# Reading side-chain swaps in a minibinder for a P/Homo B domain

The target is a P/Homo B domain-containing protein from Oscillatoriales, possibly a single domain of it. The binding site combines strands, loops and a short helical stretch.

Target sequence: MTEIYTSSDTNLAIPDENTLLSTVSIADSGTILDLNVQLGISHDRSNDLDVFLKAPDGTSVKLFASVGGNGNNLQDLTLDDDASHPISAASNPNITTFRPEENLALFNGLSLSGVWTLEVRDTRKQKIGTLDRWSLEVKYLT

Starting binder, 65 residues: DRSKLYNIMLAYGRALLAEWGDVNLIKTEEGRDRIRAKLQKAYGSSKKSAKIAEEVFERLLKEVA

In silico complex, binder last:
């Protein structure tokens, strides 16, 4: 079974020198077989960002750090372990699907239910950025 | 108590066999190699992870017997 779980908040401000946490609560039950992430970040300097996805049990996967060069947008990204290009190649505007820095497969075998957290860290002062809506596309067995 | 990793790997192995629709794959070296590749991608290829994977295979074999 494959479902998409989307955050309810949009355009959340990324705090200077701080961490933004955004959550998706999943009530469905199942064992994860595959997980992909879709997200968008509008930021003046995207290579200053560290982004993590955290499962309800505390398992954490680094999606990316210090990527996108001096570009200000990482919009419409899909993170998929099976993508042809690593996230380090995100400066090419014709590519929207990338392998994350750490494998999302680390979530395989975990229970789907609970609170999933996207953590966005910005280490620079005086830069403006927002986290757009983000989604988990999860294949799971009930 | 078995390790947390063992329980997660066992749950994933069960789910893979069910998704593939052929639990008897665990009885073949080809089927075990398919699961082993998935486990290595998710959890790594250390000696510890490989030993746990073989314990998972023993358990899955018992479940289909």
């Amino acid at each position: 079974m494959t479902e998409i779980y989307t955050s309810s908040d949009t355009n959340l401000a990324i705090p200077d020198e701080n961490t933004l946490l955004s959550t998706v609560s999943i009530a469905d039950s199942g064992t994860i077989l595959d997980l992909n992430v879709q997200l968008g970040i509008s930021h003046d300097r995207s290579n200053d960002l560290d982004v993590f996805l955290k499962a309800p049990d505390g398992t954490s996967v680094k999606l990316f750090a210090s990527v996108g060069g001096n570009g200000n947008n990482l919009q419409d990204l899909t993170l998929d372990d099976d993508a042809s290009h690593p996230i380090s190649a995100a400066s090419n505007p014709n590519i929207t699907t990338f392998r994350p820095e750490e494998n999302l497969a680390l979530f395989n075998g975990l229970s789907l239910s609970g609170v999933w957290t996207l953590e966005v860290r910005d280490t620079r002062k005086q830069k403006i950025g927002t986290l757009d809506r983000w989604s988990l596309e999860v294949k799971y067995l009930t | 108590d078995r390790s947390k990793l063992y329980n997660i790997m066992l749950a994933y192995g069960r789910a893979l066999l069910a998704e593939w629709g052929d639990v008897n794959l665990i009885k073949t070296e080809e089927g075990r190699d398919r699961i082993r590749a998935k486990l290595q991608k998710a959890y790594g290829s250390s000696k510890k992870s490989a030993k746990i994977a073989e314990e998972v295979f023993e358990r899955l074999l018992k479940e289909v017997a």

Every structure and change in binding described here is a computed prediction, not a measurement. The binder meets the site with its first and third helices. Each variant is made from the best design so far, the incumbent, and compared with it. All swaps are in the binder.

## R to Y at position 2 and A to Q at position 18

Q: Were the binder to carry both swaps, how would it fare against the incumbent?

A: Likely better, and both carry forward. Position 2, in the first helix, has no lasting target contact before or after. Further along, Q18 rests against target L141, as A18 does. The contacts explain neither the gain nor which swap supplies it.

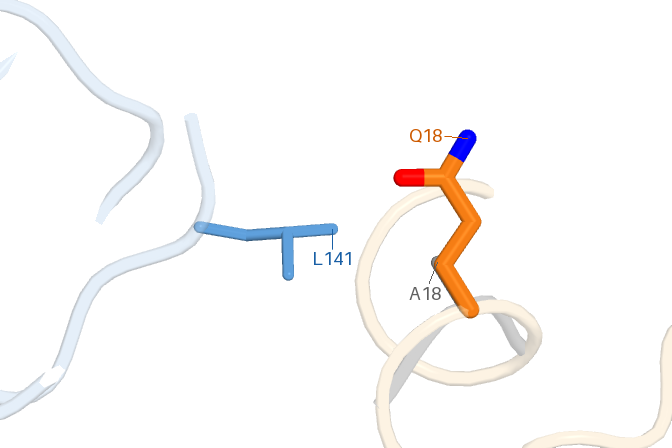
A to Q at position 18 beside target L141, with the old side chain gray, the new one orange and the target blue. Throughout, dashed lines are the polar contacts of just the one model drawn; the text goes by what most predictions agree on, which may be fewer bonds.

## A to F at position 42

Q: What consequence does this swap have for binding?

A: Predicted binding becomes far weaker. A42, in the third helix, sits against target A105. With F there, no reliable bound arrangement emerges, suggesting too little room for a ring.

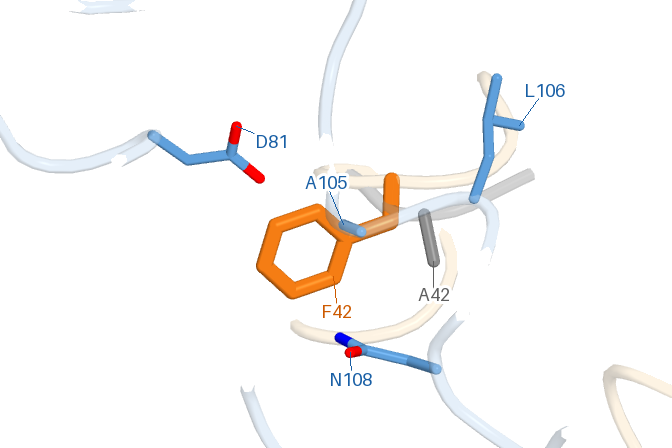
A to F at position 42, with target D81, A105, L106 and N108.

## E to L at position 19

Q: Is this variant an improvement over the incumbent?

A: No, it is a large predicted step backward. First-helix E19 touches target L33 and forms a salt bridge with target K139. Leucine cannot pair with that charge, which may be why the complex becomes uncertain.

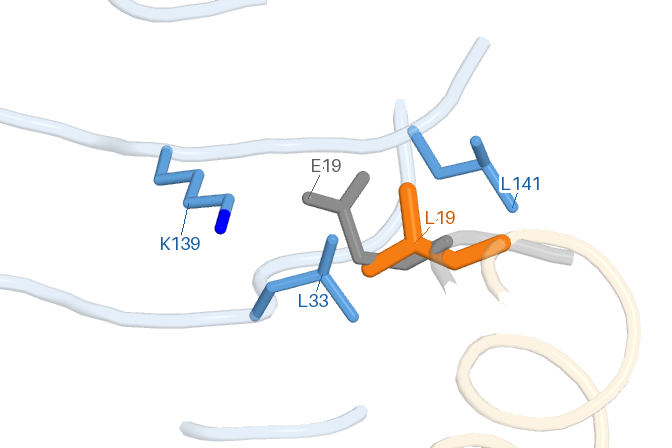
E to L at position 19, with target L33, K139 and L141.

## A to L at position 15 and Q to M at position 18

Q: Do these swaps raise binding?

A: They don't; predicted binding falls sharply. A15 nestles against target T31, L33 and L141, and Q18 against L141. The variant has no dependable placement. Crowding at position 15 is plausible, but this pair cannot separate the swaps.

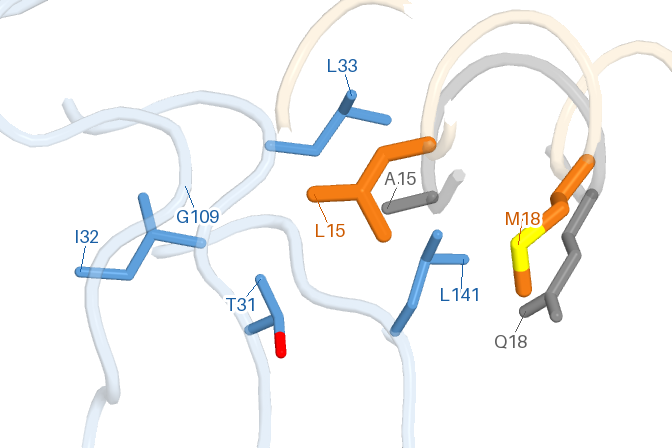
A to L at position 15 and Q to M at position 18, with target T31, L33 and L141.

## A to L at position 11

Q: How would a binder with this swap compare with the incumbent?

A: Likely far worse. First-helix A11 only grazes target T31 and G109. L11 presses on G109, and the third helix gains contacts with target N103 and A105. However, binder I8 leaves target G109 and L110, and binder Y12 loses its hydrogen bond to target N108. The extra bulk seems to shift the binder.

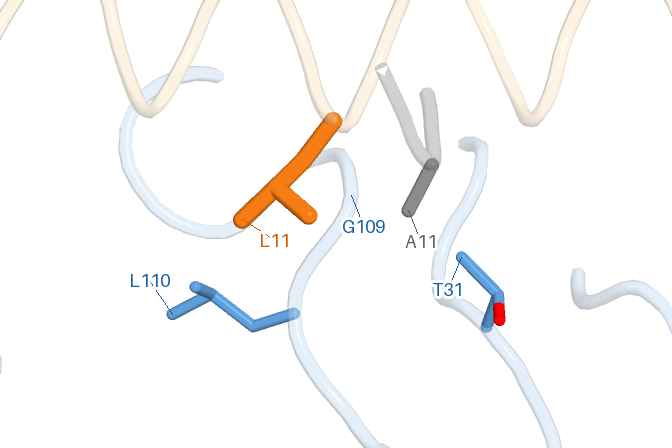
A to L at position 11, with target T31, G109 and L110.

## L to Q at position 16

Q: What does this swap do to binding?

A: Binding is predicted to weaken greatly. Both side chains reach target L33 from the first helix, but the variant loses the hydrogen bond from binder Y12 to target N108. A polar amide probably suits this greasy neighbour less well.

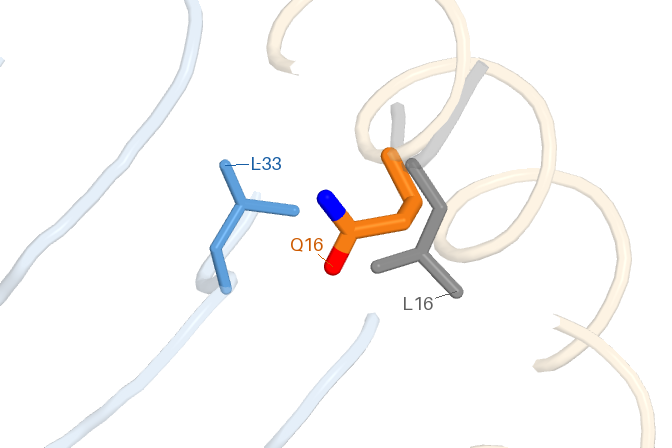
L to Q at position 16, with target L33.

## K to M at position 4

Q: Does this variant improve on the incumbent?

A: No, it is predicted to be much worse. K4, early in the first helix, forms a salt bridge with target D57. Uncharged M4 holds no lasting contact, so the lost charge pair is the likely cost.

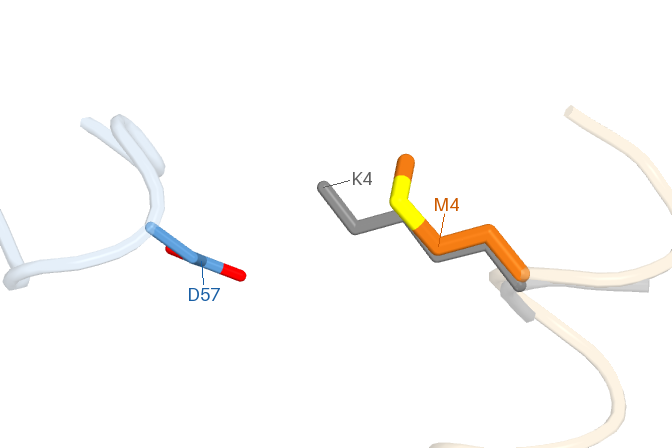
K to M at position 4, with target D57.

## I to R at position 8

Q: Does this swap raise binding?

A: It does in the prediction, and R8 joins the incumbent. Like I8, it lies against target G109 and L110. It adds a salt bridge to target D57 and hydrogen bonds to target T59 and the L106 backbone, while binder A11 settles onto G109. Arginine's stem apparently preserves the packing as its tip reaches polar partners.

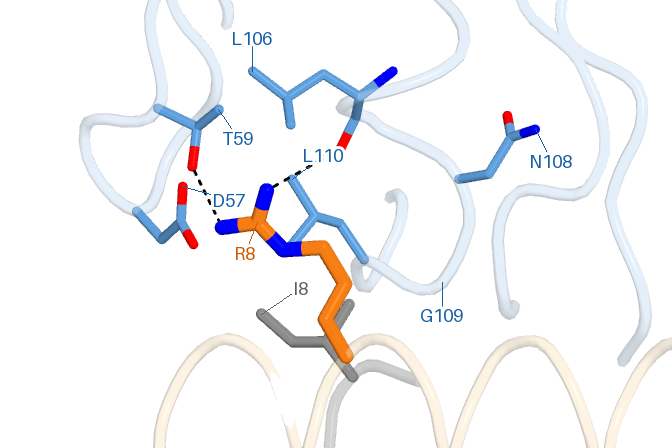
I to R at position 8, with target D57, T59, L106, G109 and L110.

## A to M at position 42

Q: Were the binder to carry M here, how would it fare?

A: Likely far worse than the incumbent. A42's snug contact with target A105 gives way to an uncertain complex. Even a flexible side chain seems too large.

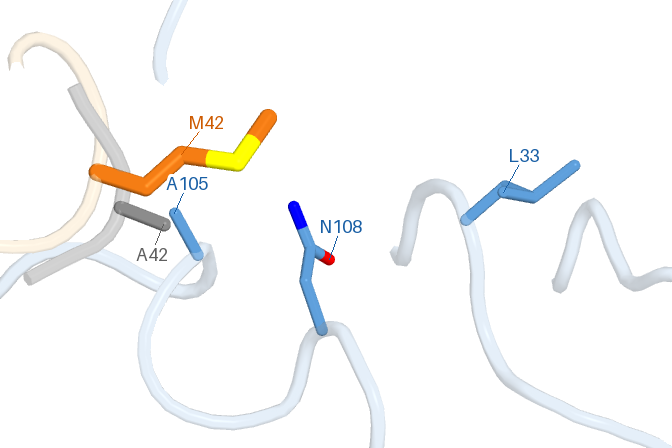
A to M at position 42, with target L33, A105 and N108.

## A to Q at position 15

Q: What consequence does this swap have for binding?

A: Expected binding becomes much weaker. A15 touches target T31 and L141 in the incumbent, whereas the Q15 variant finds no convincing fit. The first helix probably lies too close to these strands for a longer side chain.

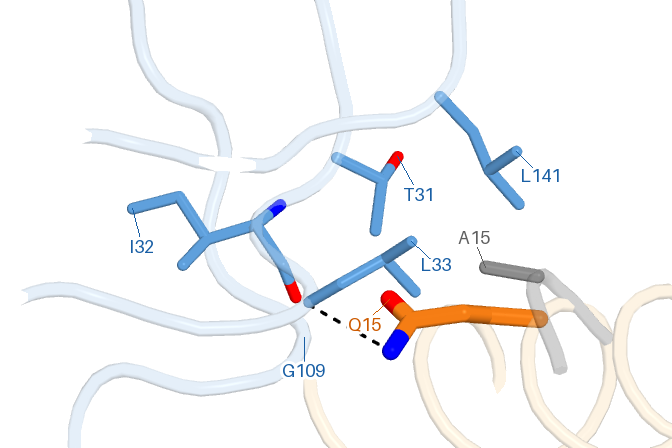
A to Q at position 15, with target T31, L33 and L141.

## Y to Q at position 12

Q: Is this variant an improvement?

A: No, it is a major predicted setback. Y12 covers target L33, N108 and G109 and hydrogen-bonds to N108. With Q12, the binder cannot be placed reliably. Glutamine can also hydrogen-bond, but presumably lacks the ring's reach and broad surface.

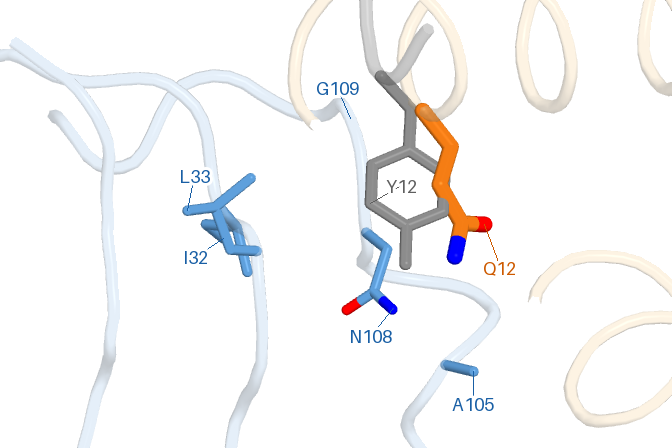
Y to Q at position 12, with target L33, N108 and G109.

## A to L at position 42

Q: Does leucine here raise binding?

A: It doesn't; modelled binding drops steeply. Replacing the methyl group that meets target A105 again leaves no trustworthy complex. Size appears to matter more than added hydrophobicity.

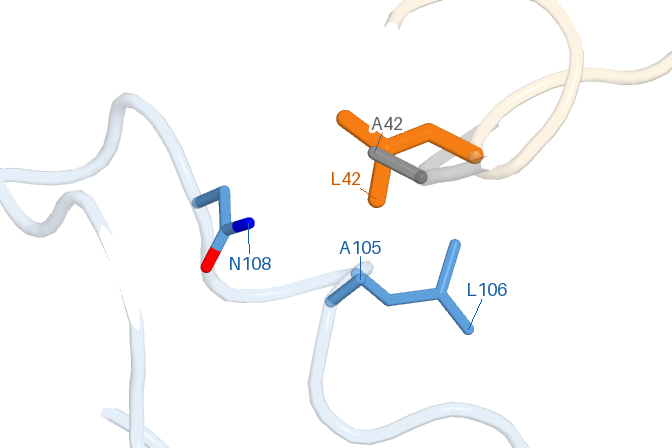
A to L at position 42, with target A105, L106 and N108.

## K to F at position 41

Q: How would a binder with this swap fare against the incumbent?

A: Likely better, and F41 carries forward. This third-helix position gives up a salt bridge with target D82 and instead lies against target D81, N103 and A105. Its backbone hydrogen bond to N103 remains. The ring's broad contact seems to outweigh the charge pair.

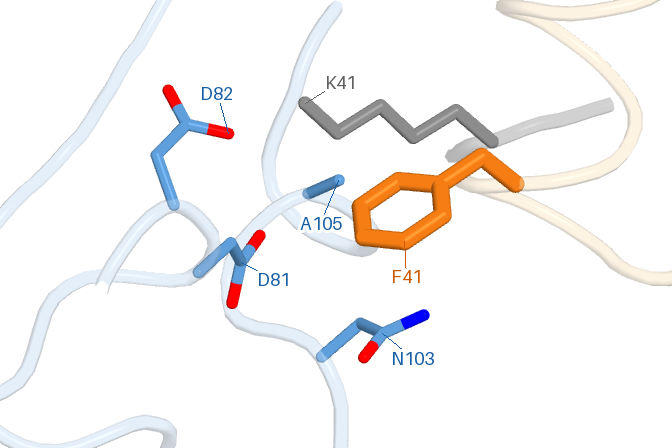
K to F at position 41, with target D81, D82, N103 and A105.

## Q to M at position 18

Q: What effect does this swap alone have on binding?

A: Predicted binding is essentially unchanged, so Q18 stays. Either side chain rests on target L141. This tolerance points to L15 as the problem in the earlier pair, although the incumbent has since changed.

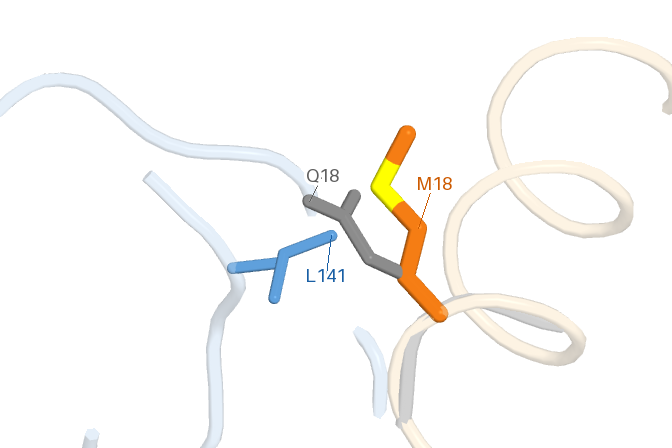
Q to M at position 18, with target L141.

## F to L at position 41

Q: Is this variant an improvement over the incumbent?

A: No, it is a predicted step backward. L41 keeps the backbone hydrogen bond to target N103 but loses the ring's packing against target D81, N103 and A105. Leucine is probably too small to span that surface.

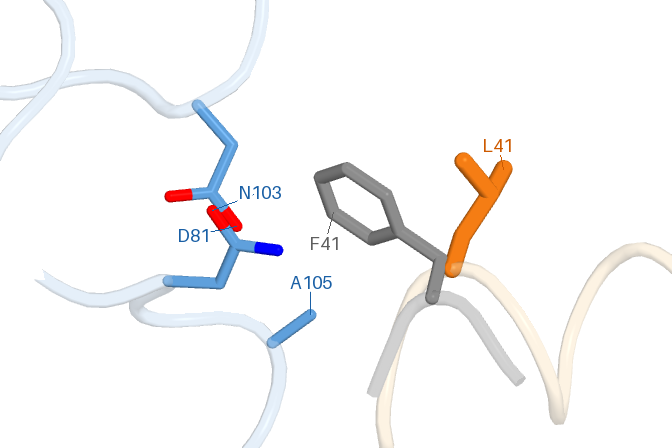
F to L at position 41, with target D81, N103 and A105.

## A to G at position 42

Q: Does glycine here raise binding?

A: It doesn't; it greatly lowers predicted binding. Unlike A42, which fits against target A105, G42 merely brushes target N103, A105 and L106. Binder Y43 gains contact with L106, but the hydrogen bonds from binder F41 to N103 and Y43 to target N108 disappear. Alanine's methyl group likely both fills the space and steadies the helix.

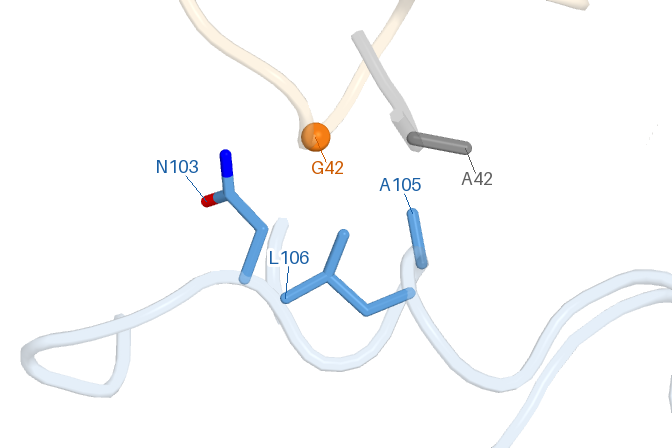
A to G at position 42, with target N103, A105 and L106.

## N to E at position 24 and R to K at position 32

Q: Were the binder to carry both swaps, how would it fare?

A: Likely far worse than the incumbent. Neither position, in the second and third helices respectively, holds a target contact before or after. The contacts do not explain the loss, and neither swap can be singled out.

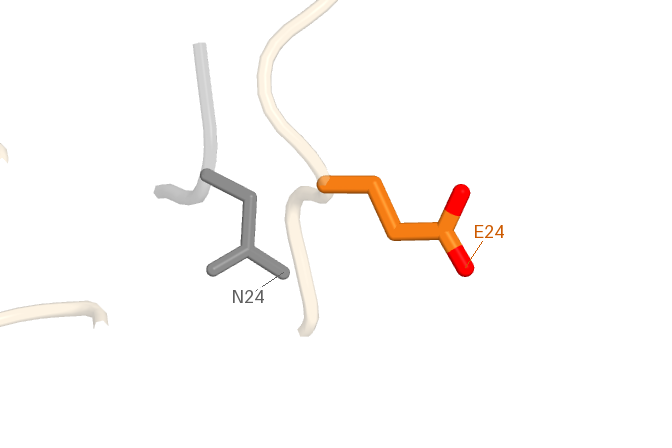
N to E at position 24, with no target residue near enough to draw.

## Y to L at position 43

Q: What consequence does this swap have for binding?

A: Predicted binding becomes weaker. Third-helix Y43 hydrogen-bonds to the target N108 backbone, while L43 makes no lasting contact. Binder R8 gains contact with N108, but binder Y12 loses target G109. The missing hydroxyl is a plausible cause.

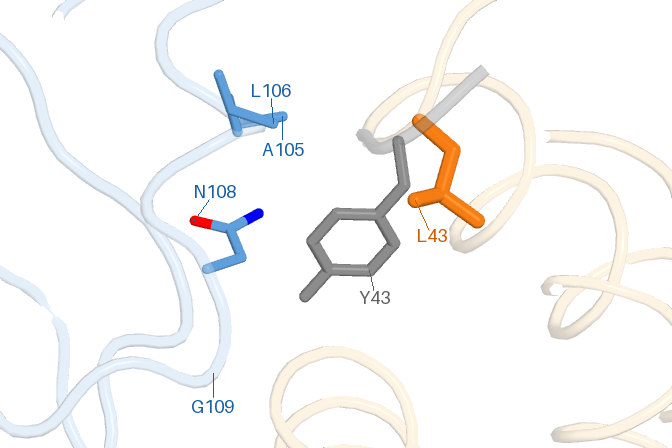
Y to L at position 43, with target A105, L106, N108 and G109.

## What this target wants from a binder

The best design carries Y2, R8, Q18 and F41. It has a confidently modelled interface and is predicted to bind far better than the start.

Final sequence: DYSKLYNRMLAYGRALLQEWGDVNLIKTEEGRDRIRAKLQFAYGSSKKSAKIAEEVFERLLKEVA

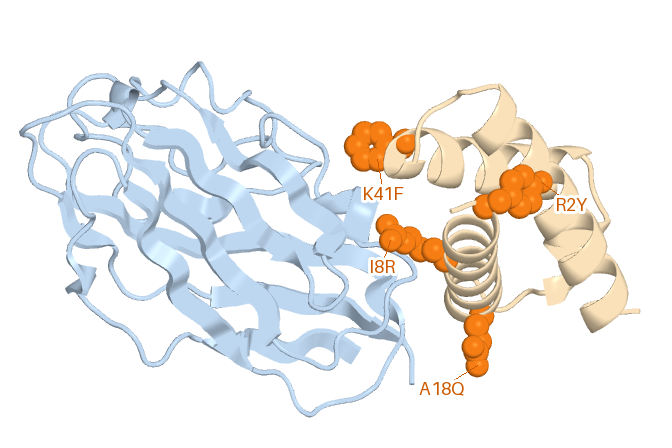
The final complex, with the target pale blue, the binder pale orange and the changed side chains as orange spheres.

On the binder's first helix, the predictions favor arginine at position 8, reaching target D57, T59 and the L106 backbone. They favor tyrosine at 12 against target N108 and G109, leucine at 16 on target L33, and an acid at 19 facing target K139. Position 18 accepts glutamine or methionine. Lysine at 4 is favored over methionine before R8 arrives, though it holds no steady contact in the final design.

On the third helix, they favor an aromatic ring at 41, alanine at 42 against target A105, and tyrosine at 43 for the target N108 backbone.

They disfavor added bulk at 11, 15 and 42, glycine at 42, and trading the charges at 4 and 19 for greasy side chains. Swaps away from the interface also call for care, since the pair at 24 and 32 carries a large predicted cost.